# Side-chain changes in an antibody Fv directed at a CBS domain protein

The starting design was an antibody Fv modelled against a CBS domain-containing protein from Nitrospirota, where it lay across acidic loops and the face of a neighbouring helix.

Target sequence: MKPHYATVGEIKKTNTLSAREETSAFDIALALLESGFHGMPIVNSKDQVVGKVSEIDLIKALMEGKDLKETTAGKVMKICPVVIDEATPLEEVAHYMMQFHLFRIPVVDEENHLVGTVTRHDVLRGWMGALGLTQEGFWG

Starting design: VH: EVQLQQSGGELAKPGASVKMSCKSSGYTSSSRLVHWAKQAAGAGLEWIGYINLERGSTAYNAAFKGKATLAADKSSSTAYMAAAALTSEDSAVYYCARGLGSRLSYWGQGTTLTVSS VL: DVLMTQAPLTLPVSLGDQASISCRSSQALQLFTEVDQLEWYLQKPGQSPALLIYKALFRASGVPDRFSGSGSGTDFTLKISRVEAEDLGVYYCFQKTLDSATFGGGTKLEIK

Here is the predicted structure of the unmutated complex.
Amino acid sequence: MKPHYATVGEIKKTNTLSAREETSAFDIALALLESGFHGMPIVNSKDQVVGKVSEIDLIKALMEGKDLKETTAGKVMKICPVVIDEATPLEEVAHYMMQFHLFRIPVVDEENHLVGTVTRHDVLRGWMGALGLTQEGFWG
Amino acid sequence: EVQLQQSGGELAKPGASVKMSCKSSGYTSSSRLVHWAKQAAGAGLEWIGYINLERGSTAYNAAFKGKATLAADKSSSTAYMAAAALTSEDSAVYYCARGLGSRLSYWGQGTTLTVSS
Amino acid sequence: DVLMTQAPLTLPVSLGDQASISCRSSQALQLFTEVDQLEWYLQKPGQSPALLIYKALFRASGVPDRFSGSGSGTDFTLKISRVEAEDLGVYYCFQKTLDSATFGGGTKLEIK
Repeated sequence: MKPHYATVGEIKKTNTLSAREETSAFDIALALLESGFHGMPIVNSKDQVVGKVSEIDLIKALMEGKDLKETTAGKVMKICPVVIDEATPLEEVAHYMMQFHLFRIPVVDEENHLVGTVTRHDVLRGWMGALGLTQEGFWG
Repeated sequence: EVQLQQSGGELAKPGASVKMSCKSSGYTSSSRLVHWAKQAAGAGLEWIGYINLERGSTAYNAAFKGKATLAADKSSSTAYMAAAALTSEDSAVYYCARGLGSRLSYWGQGTTLTVSS
Repeated sequence: DVLMTQAPLTLPVSLGDQASISCRSSQALQLFTEVDQLEWYLQKPGQSPALLIYKALFRASGVPDRFSGSGSGTDFTLKISRVEAEDLGVYYCFQKTLDSATFGGGTKLEIK
């Protein structure tokens, strides 16, 4: 089964949570707790993706005895995150989600500016839509 | 469908300048960069640089800084490459290429530049 | 600057053979993302280059299943499981960073 007709550009969310490298890890933790997201991309002043902070990254910092108010996204983030572009097919997104155990992936343009995110939910919705599994067929 | 039409071949004398064009049609909004490459006779491909048609931002291979200048006309979806102070070493086929996303799925037919000496 | 070295420079084959072309970078290609920014292009005689493989692993639309890419970091391979006459030409690897890019030197696939 192949979602040939669906791409990231068709399913991405453009209103996305992100933070700057200098944002305190404490403020990131609060934002994740408030939003229910498991992580967020970290951007530089040009809105280019430079990293990602997940809940596990924050938990690791806490286990190391760090004060989250005294450290920043830049110091706790994982660099070189997995990113995708708007032309990426859903099959490729699924490949990365399985390979790297990801719940969401930042979407970037050709110069690595953050333009959105895609979640597992978004991929599943897009895939079912590409298969023609409409509300009538699904619920009927 | 995205198509790239490059300007016709050029004959030039040493020391002259040329400007070649690459006009895009049918492109999607996700494809903003136009890349340029050089291929001298019997040689491999060399990346020259890119230009963003929307913003005008550029990046260059250091080997081509001062030799090549990239420009864009957003309204006509046309990218330009100019080269100055031409020598026989500039004789080559020049390609433009444009992405589907970041991958270079679309290539022009090439513009042959011959610099006589 | 990232240097891209291809081997072999010329690869003579018989039709139906498996072919393997290597591309090695002077630096890890995972410079800003874990996804390798490595592409493979074929330039058939008298033609413009055409994309075969992107992100090291994925075939471009319309590229036959006999083409596959592999590798990561600094070492990448393009394989052709059964060479056909239409596969002859020069193969280039191509890497991208944030604001630069480099072609490999090329590998000419030709009939013995």

Binder residues are marked HC (heavy chain) or LC (light chain), target residues carry no prefix, and numbering is sequential along each chain.

The heavy chain covered the acidic loop D109–E111. In CDR-H1, the backbones of HC R32 and HC L33 hydrogen-bonded to E110. In CDR-H2, HC Y50, HC N52 and HC S57 hydrogen-bonded to E111, while HC R55 formed salt bridges with D109 and E111. CDR-H3 rested on A87, CDR-L1 ran along C80–V82, and LC Y54, LC K55 and LC F58 met the helix around E92.

Structures and outcomes alike were computed: a model's assessment of the interface, not an assay, settled each comparison. Every variant was made from, and compared with, the best design so far, termed the incumbent.

## HC G101->N

Predicted affinity fell with HC G101->N in CDR-H3. The glycine had only grazed D85, A87 and E110, and the variant could not be placed reliably on the target. A side chain may have crowded this spot or altered the loop, but there were no dependable contacts to confirm it.

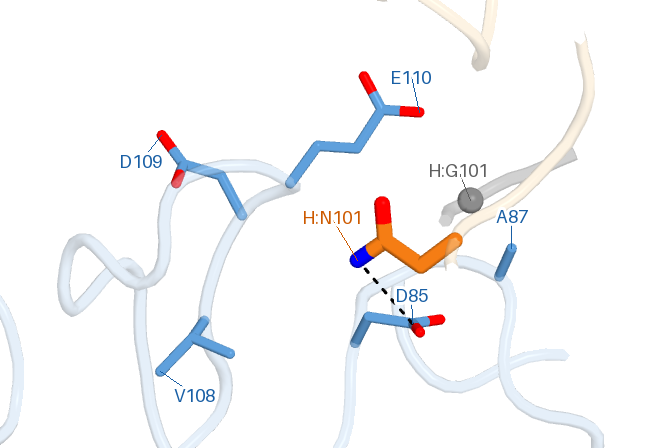
HC G101->N near D85, A87 and E110, with the old side chain in gray, the new one in orange and target residues in blue. Throughout, dashed lines are the polar contacts of just the one model drawn; the description keeps to bonds found in a majority of the models.

## HC L33->E

The CDR-H1 variant HC L33->E was predicted to bind worse. Leucine had lain against E110 and E111, its backbone bonded to E110. No trustworthy arrangement emerged for glutamate, although repulsion from these acidic residues was a plausible cause.

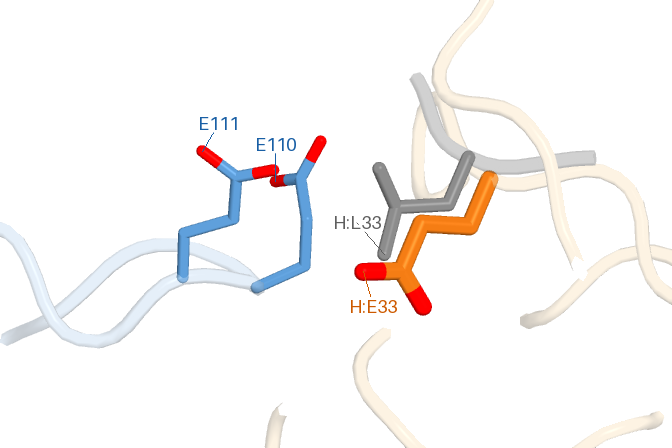
HC L33->E beside E110 and E111.

## HC N52->L

With HC N52->L in CDR-H2, the modelled interaction became far weaker. Asparagine had hydrogen-bonded to E111, which a leucine side chain cannot do. The variant's placement was uncertain, so the importance of this polar partner for the carboxylate remained an inference.

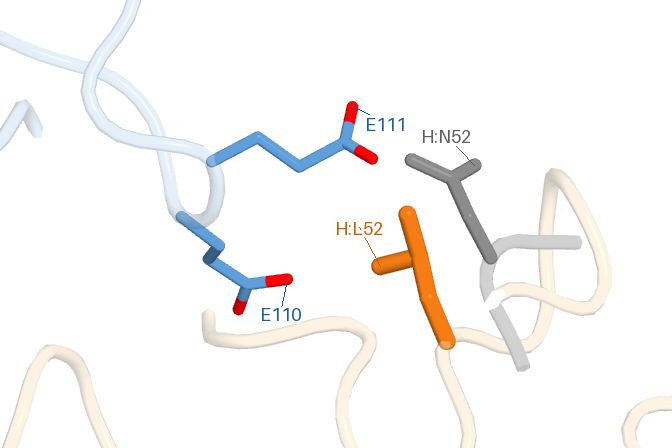
HC N52->L with E110 and E111.

## LC E34->M

LC E34->M in CDR-L1 raised predicted affinity, and the variant became the incumbent. Glutamate had paired its backbone with that of C80 while resting against V82 and F100. Methionine kept the C80 and F100 contacts, left V82 and added backbone pairing with P81. An uncharged, flexible side chain probably suited these nonpolar surroundings better, and it also removed a negative charge facing an acidic target.

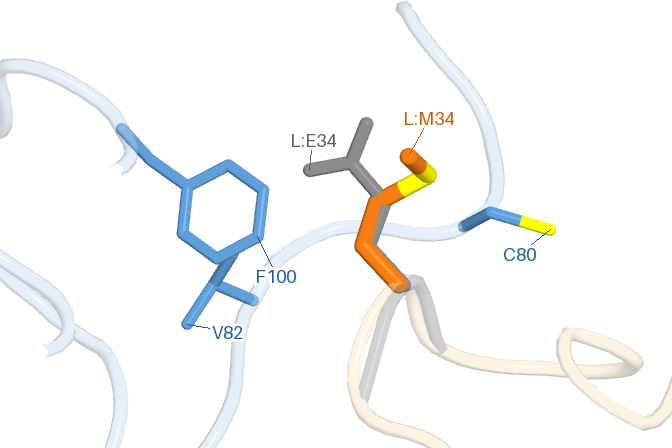
LC E34->M among C80, V82 and F100.

## HC G101->T

The HC G101->T variant scored below the new incumbent. Where glycine had made only glancing contact, threonine pressed against D85 and hydrogen-bonded to it. Salt bridges appeared from HC R55 to D109 and from HC R103 to E92, but the backbone of HC S102 lost its bond to D85. The branched side chain may have disturbed the seating of CDR-H3 more than the added contacts could repay.

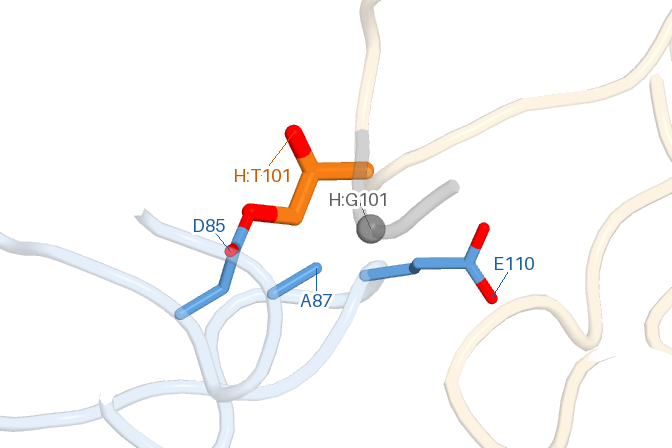
HC G101->T near D85, A87 and E110.

## HC L33->N

HC L33->N was predicted to stabilize the complex and was carried forward alongside LC M34. In the incumbent, leucine had touched E110 and E111 but lacked its original backbone bond to E110. With asparagine that bond returned, and contact narrowed to E110. HC N52 settled against E111 and HC R55 regained D109 and H113, although LC M34 lost its pairing with C80. A compact polar residue seemed to suit E110 while leaving E111 to CDR-H2.

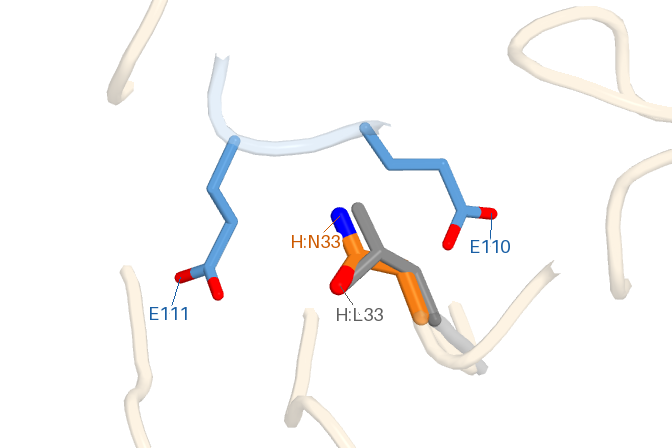
HC L33->N beside E110 and E111.

## HC N33->K

Changing the same position again, HC N33->K, lowered predicted affinity. Lysine hydrogen-bonded to the backbone of E110 and, unlike asparagine, extended onto E111. Both HC Y50 and HC N52 lost their packing against E111, and HC Y50 also lost its hydrogen bond. Despite its complementary charge, the long side chain appeared to displace existing partners.

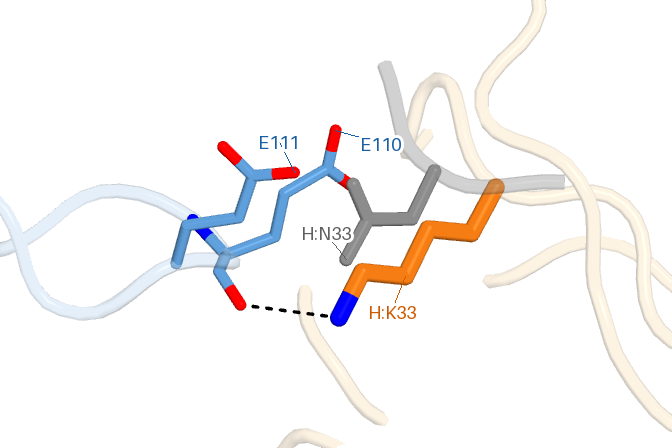
HC N33->K with E110 and E111.

## HC G101->F

The modelled interaction weakened with HC G101->F. The ring lay against D85, D109 and E110, making more contact than glycine had, so the contacts alone did not explain the result. Covering carboxylates with a nonpolar group may have been costly, as may the loss of glycine's backbone freedom.

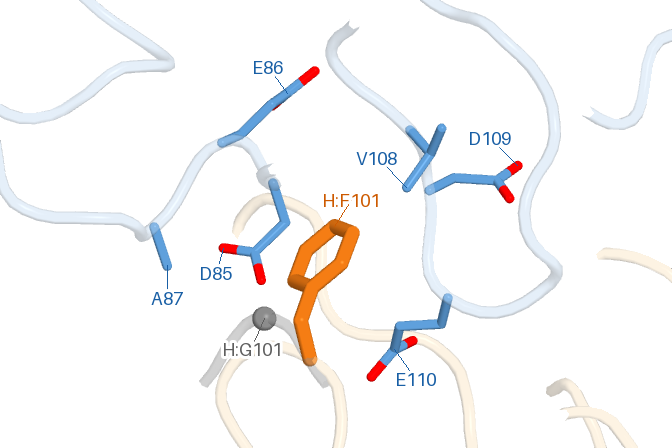
HC G101->F amid D85–A87 and V108–E110.

## LC Y54->I

The framework change LC Y54->I was predicted to destabilize the complex. Tyrosine had hydrogen-bonded to E92 on the helix, whereas the shorter, nonpolar isoleucine found no lasting contact. New links from HC S102 to D85 and from HC R103 to E92 did not compensate, suggesting that tyrosine's reach and hydroxyl group mattered.

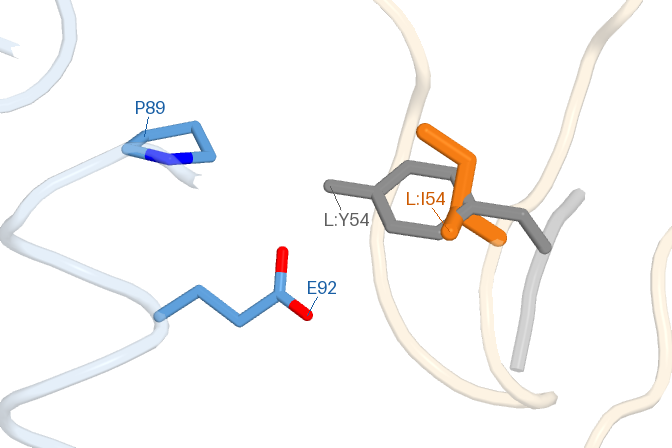
LC Y54->I near P89 and E92.

## HC S57->T, HC L100->D and HC S102->M

A variant combining HC S57->T in CDR-H2 with HC L100->D and HC S102->M in CDR-H3 was predicted to bind better, and all three changes entered the incumbent. HC T57 preserved serine's hydrogen bond to E111. HC D100 only brushed A87, where leucine had rested. HC M102 retained the backbone bond to D85 and added packing against it.

Elsewhere, HC R103 came to lie on A87. LC F32 left N112 to contact V82 and pair with the backbone of V83, while LC T33 withdrew from both valines. The loops may have fitted better overall, but no single change could be credited.

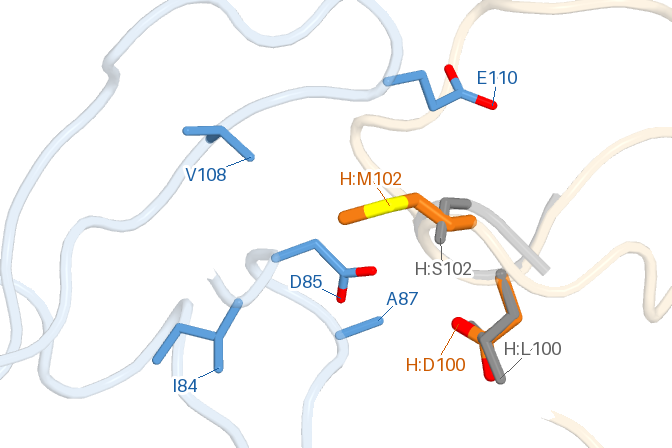
HC S102->M and HC L100->D with I84, D85, A87, V108 and E110.

## HC G101->A

HC G101->A brought a fall in predicted affinity. Alanine turned glycine's marginal approach to D85 into packing, while LC K55 lost a hydrogen bond to Y96. Since even a methyl group was unfavorable, as asparagine, threonine and phenylalanine had been, the loop probably depended on glycine's small size or conformational freedom.

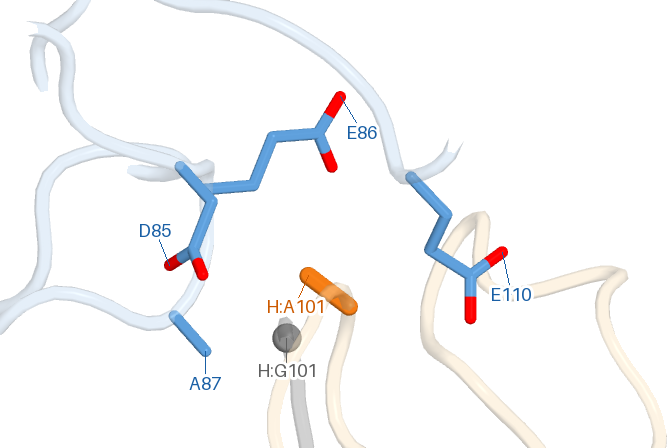
HC G101->A near D85, E86, A87 and E110.

## HC S31->D

The CDR-H1 variant HC S31->D scored below the incumbent. Serine had hydrogen-bonded to E110. Aspartate instead set a negative charge beside that glutamate, and the backbone bond from HC N33 to E110 also disappeared. Repulsion was the likeliest explanation.

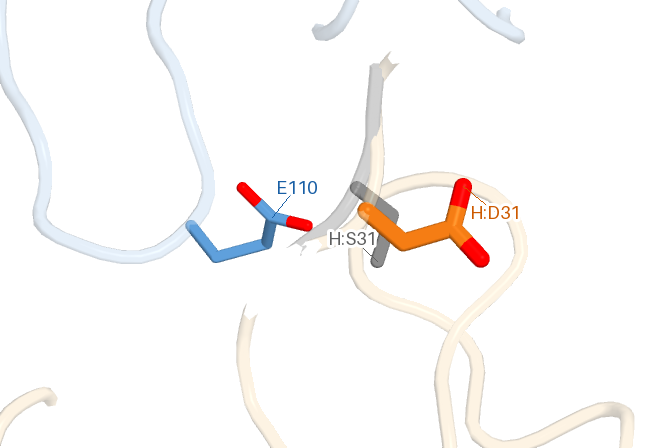
HC S31->D beside E110.

## LC K55->W

Predicted affinity fell sharply with LC K55->W in CDR-L2. Lysine had formed a salt bridge with E92 and a hydrogen bond with Y96, which tryptophan exchanged for packing against I84 and Y96. The binder shifted on the target, and LC F32 lost its hold on V82, V83 and Y96, although its CDR-L1 neighbours gained contacts. Lost charge pairing and added bulk may both have contributed.

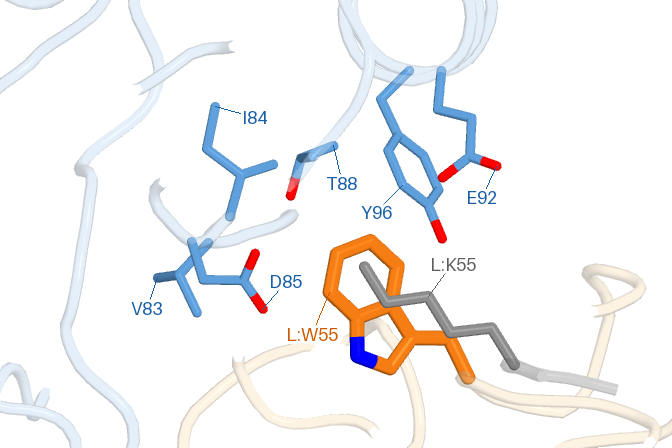
LC K55->W with target residues including I84, E92 and Y96.

## HC N33->H

The variant carrying HC N33->H was predicted to bind worse. Histidine kept asparagine's contacts with E110 and also touched and hydrogen-bonded to E111. Meanwhile, HC Y50 lost its bond to E111, HC N52 its packing there, and HC R55 its packing against H113. As with lysine, reaching E111 from this position apparently came at the expense of CDR-H2.

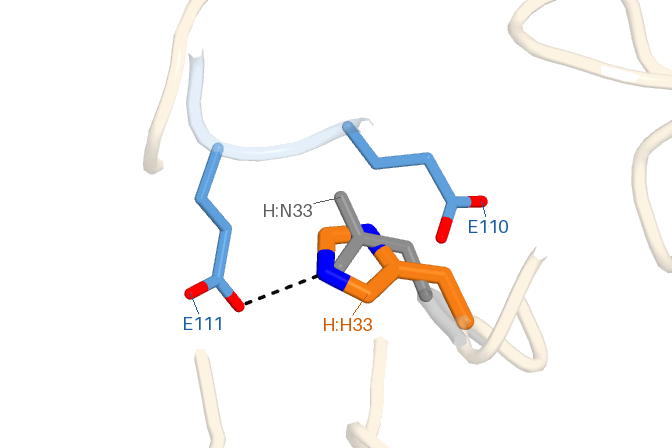
HC N33->H beside E110 and E111.

## HC N33->L

Restoring the original residue through HC N33->L weakened the modelled interaction. Leucine again spread across E110 and E111, and hydrogen bonds from HC S30 to E86 and from HC S31 to E110 were lost. The backbone bond to E110 survived, so it alone could not account for asparagine's advantage, which more probably lay in accommodating the surrounding polar contacts.

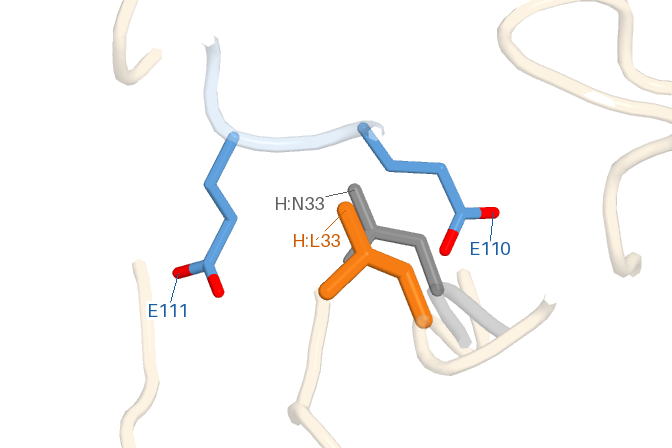
HC N33->L with E110 and E111.

## The final design

The best design carried HC L33->N, HC S57->T, HC L100->D, HC S102->M and LC E34->M. It was predicted to bind far better than the starting design, and its interface was modelled with moderate confidence.

Final design: VH: EVQLQQSGGELAKPGASVKMSCKSSGYTSSSRNVHWAKQAAGAGLEWIGYINLERGTTAYNAAFKGKATLAADKSSSTAYMAAAALTSEDSAVYYCARGDGMRLSYWGQGTTLTVSS VL: DVLMTQAPLTLPVSLGDQASISCRSSQALQLFTMVDQLEWYLQKPGQSPALLIYKALFRASGVPDRFSGSGSGTDFTLKISRVEAEDLGVYYCFQKTLDSATFGGGTKLEIK

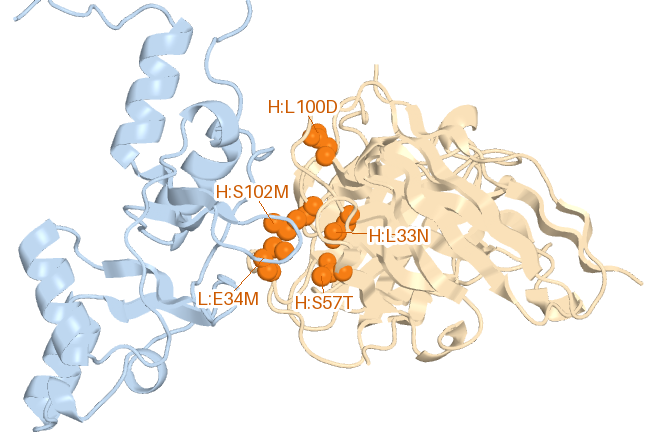
The whole final complex, with the target in pale blue, the binder in pale orange and side chains that differ from the start as orange spheres.

## What the predictions favored

At the acidic loop D109–E111, the predictions favored hydrogen-bond donors that left room for one another. HC S31 and the backbones of HC R32 and HC N33 served E110, while HC Y50, HC N52, HC R55 and HC T57 surrounded E111. Compact, neutral asparagine was the best residue tried at HC 33. Beside D85, the preference was for glycine at HC 101, with HC M102 and HC R103 supplying the contacts. HC T57, HC D100 and HC M102 were supported only as a set.

At the helix, the favored partners for E92 were a tyrosine hydroxyl at LC 54 and a positive lysine at LC 55, with LC F32 and LC F58 providing aromatic packing around Y96. Methionine was preferred to glutamate at LC 34, although its partners had become V83, V108, E110 and N112 in the final design, which argued against a single fixed pocket.

The changes to avoid, on these predictions, were acidic residues facing E110, nonpolar replacements for the polar partners of E111 and E92, side chains at HC 101, and larger residues at HC 33 that gained contacts by costing their neighbours theirs.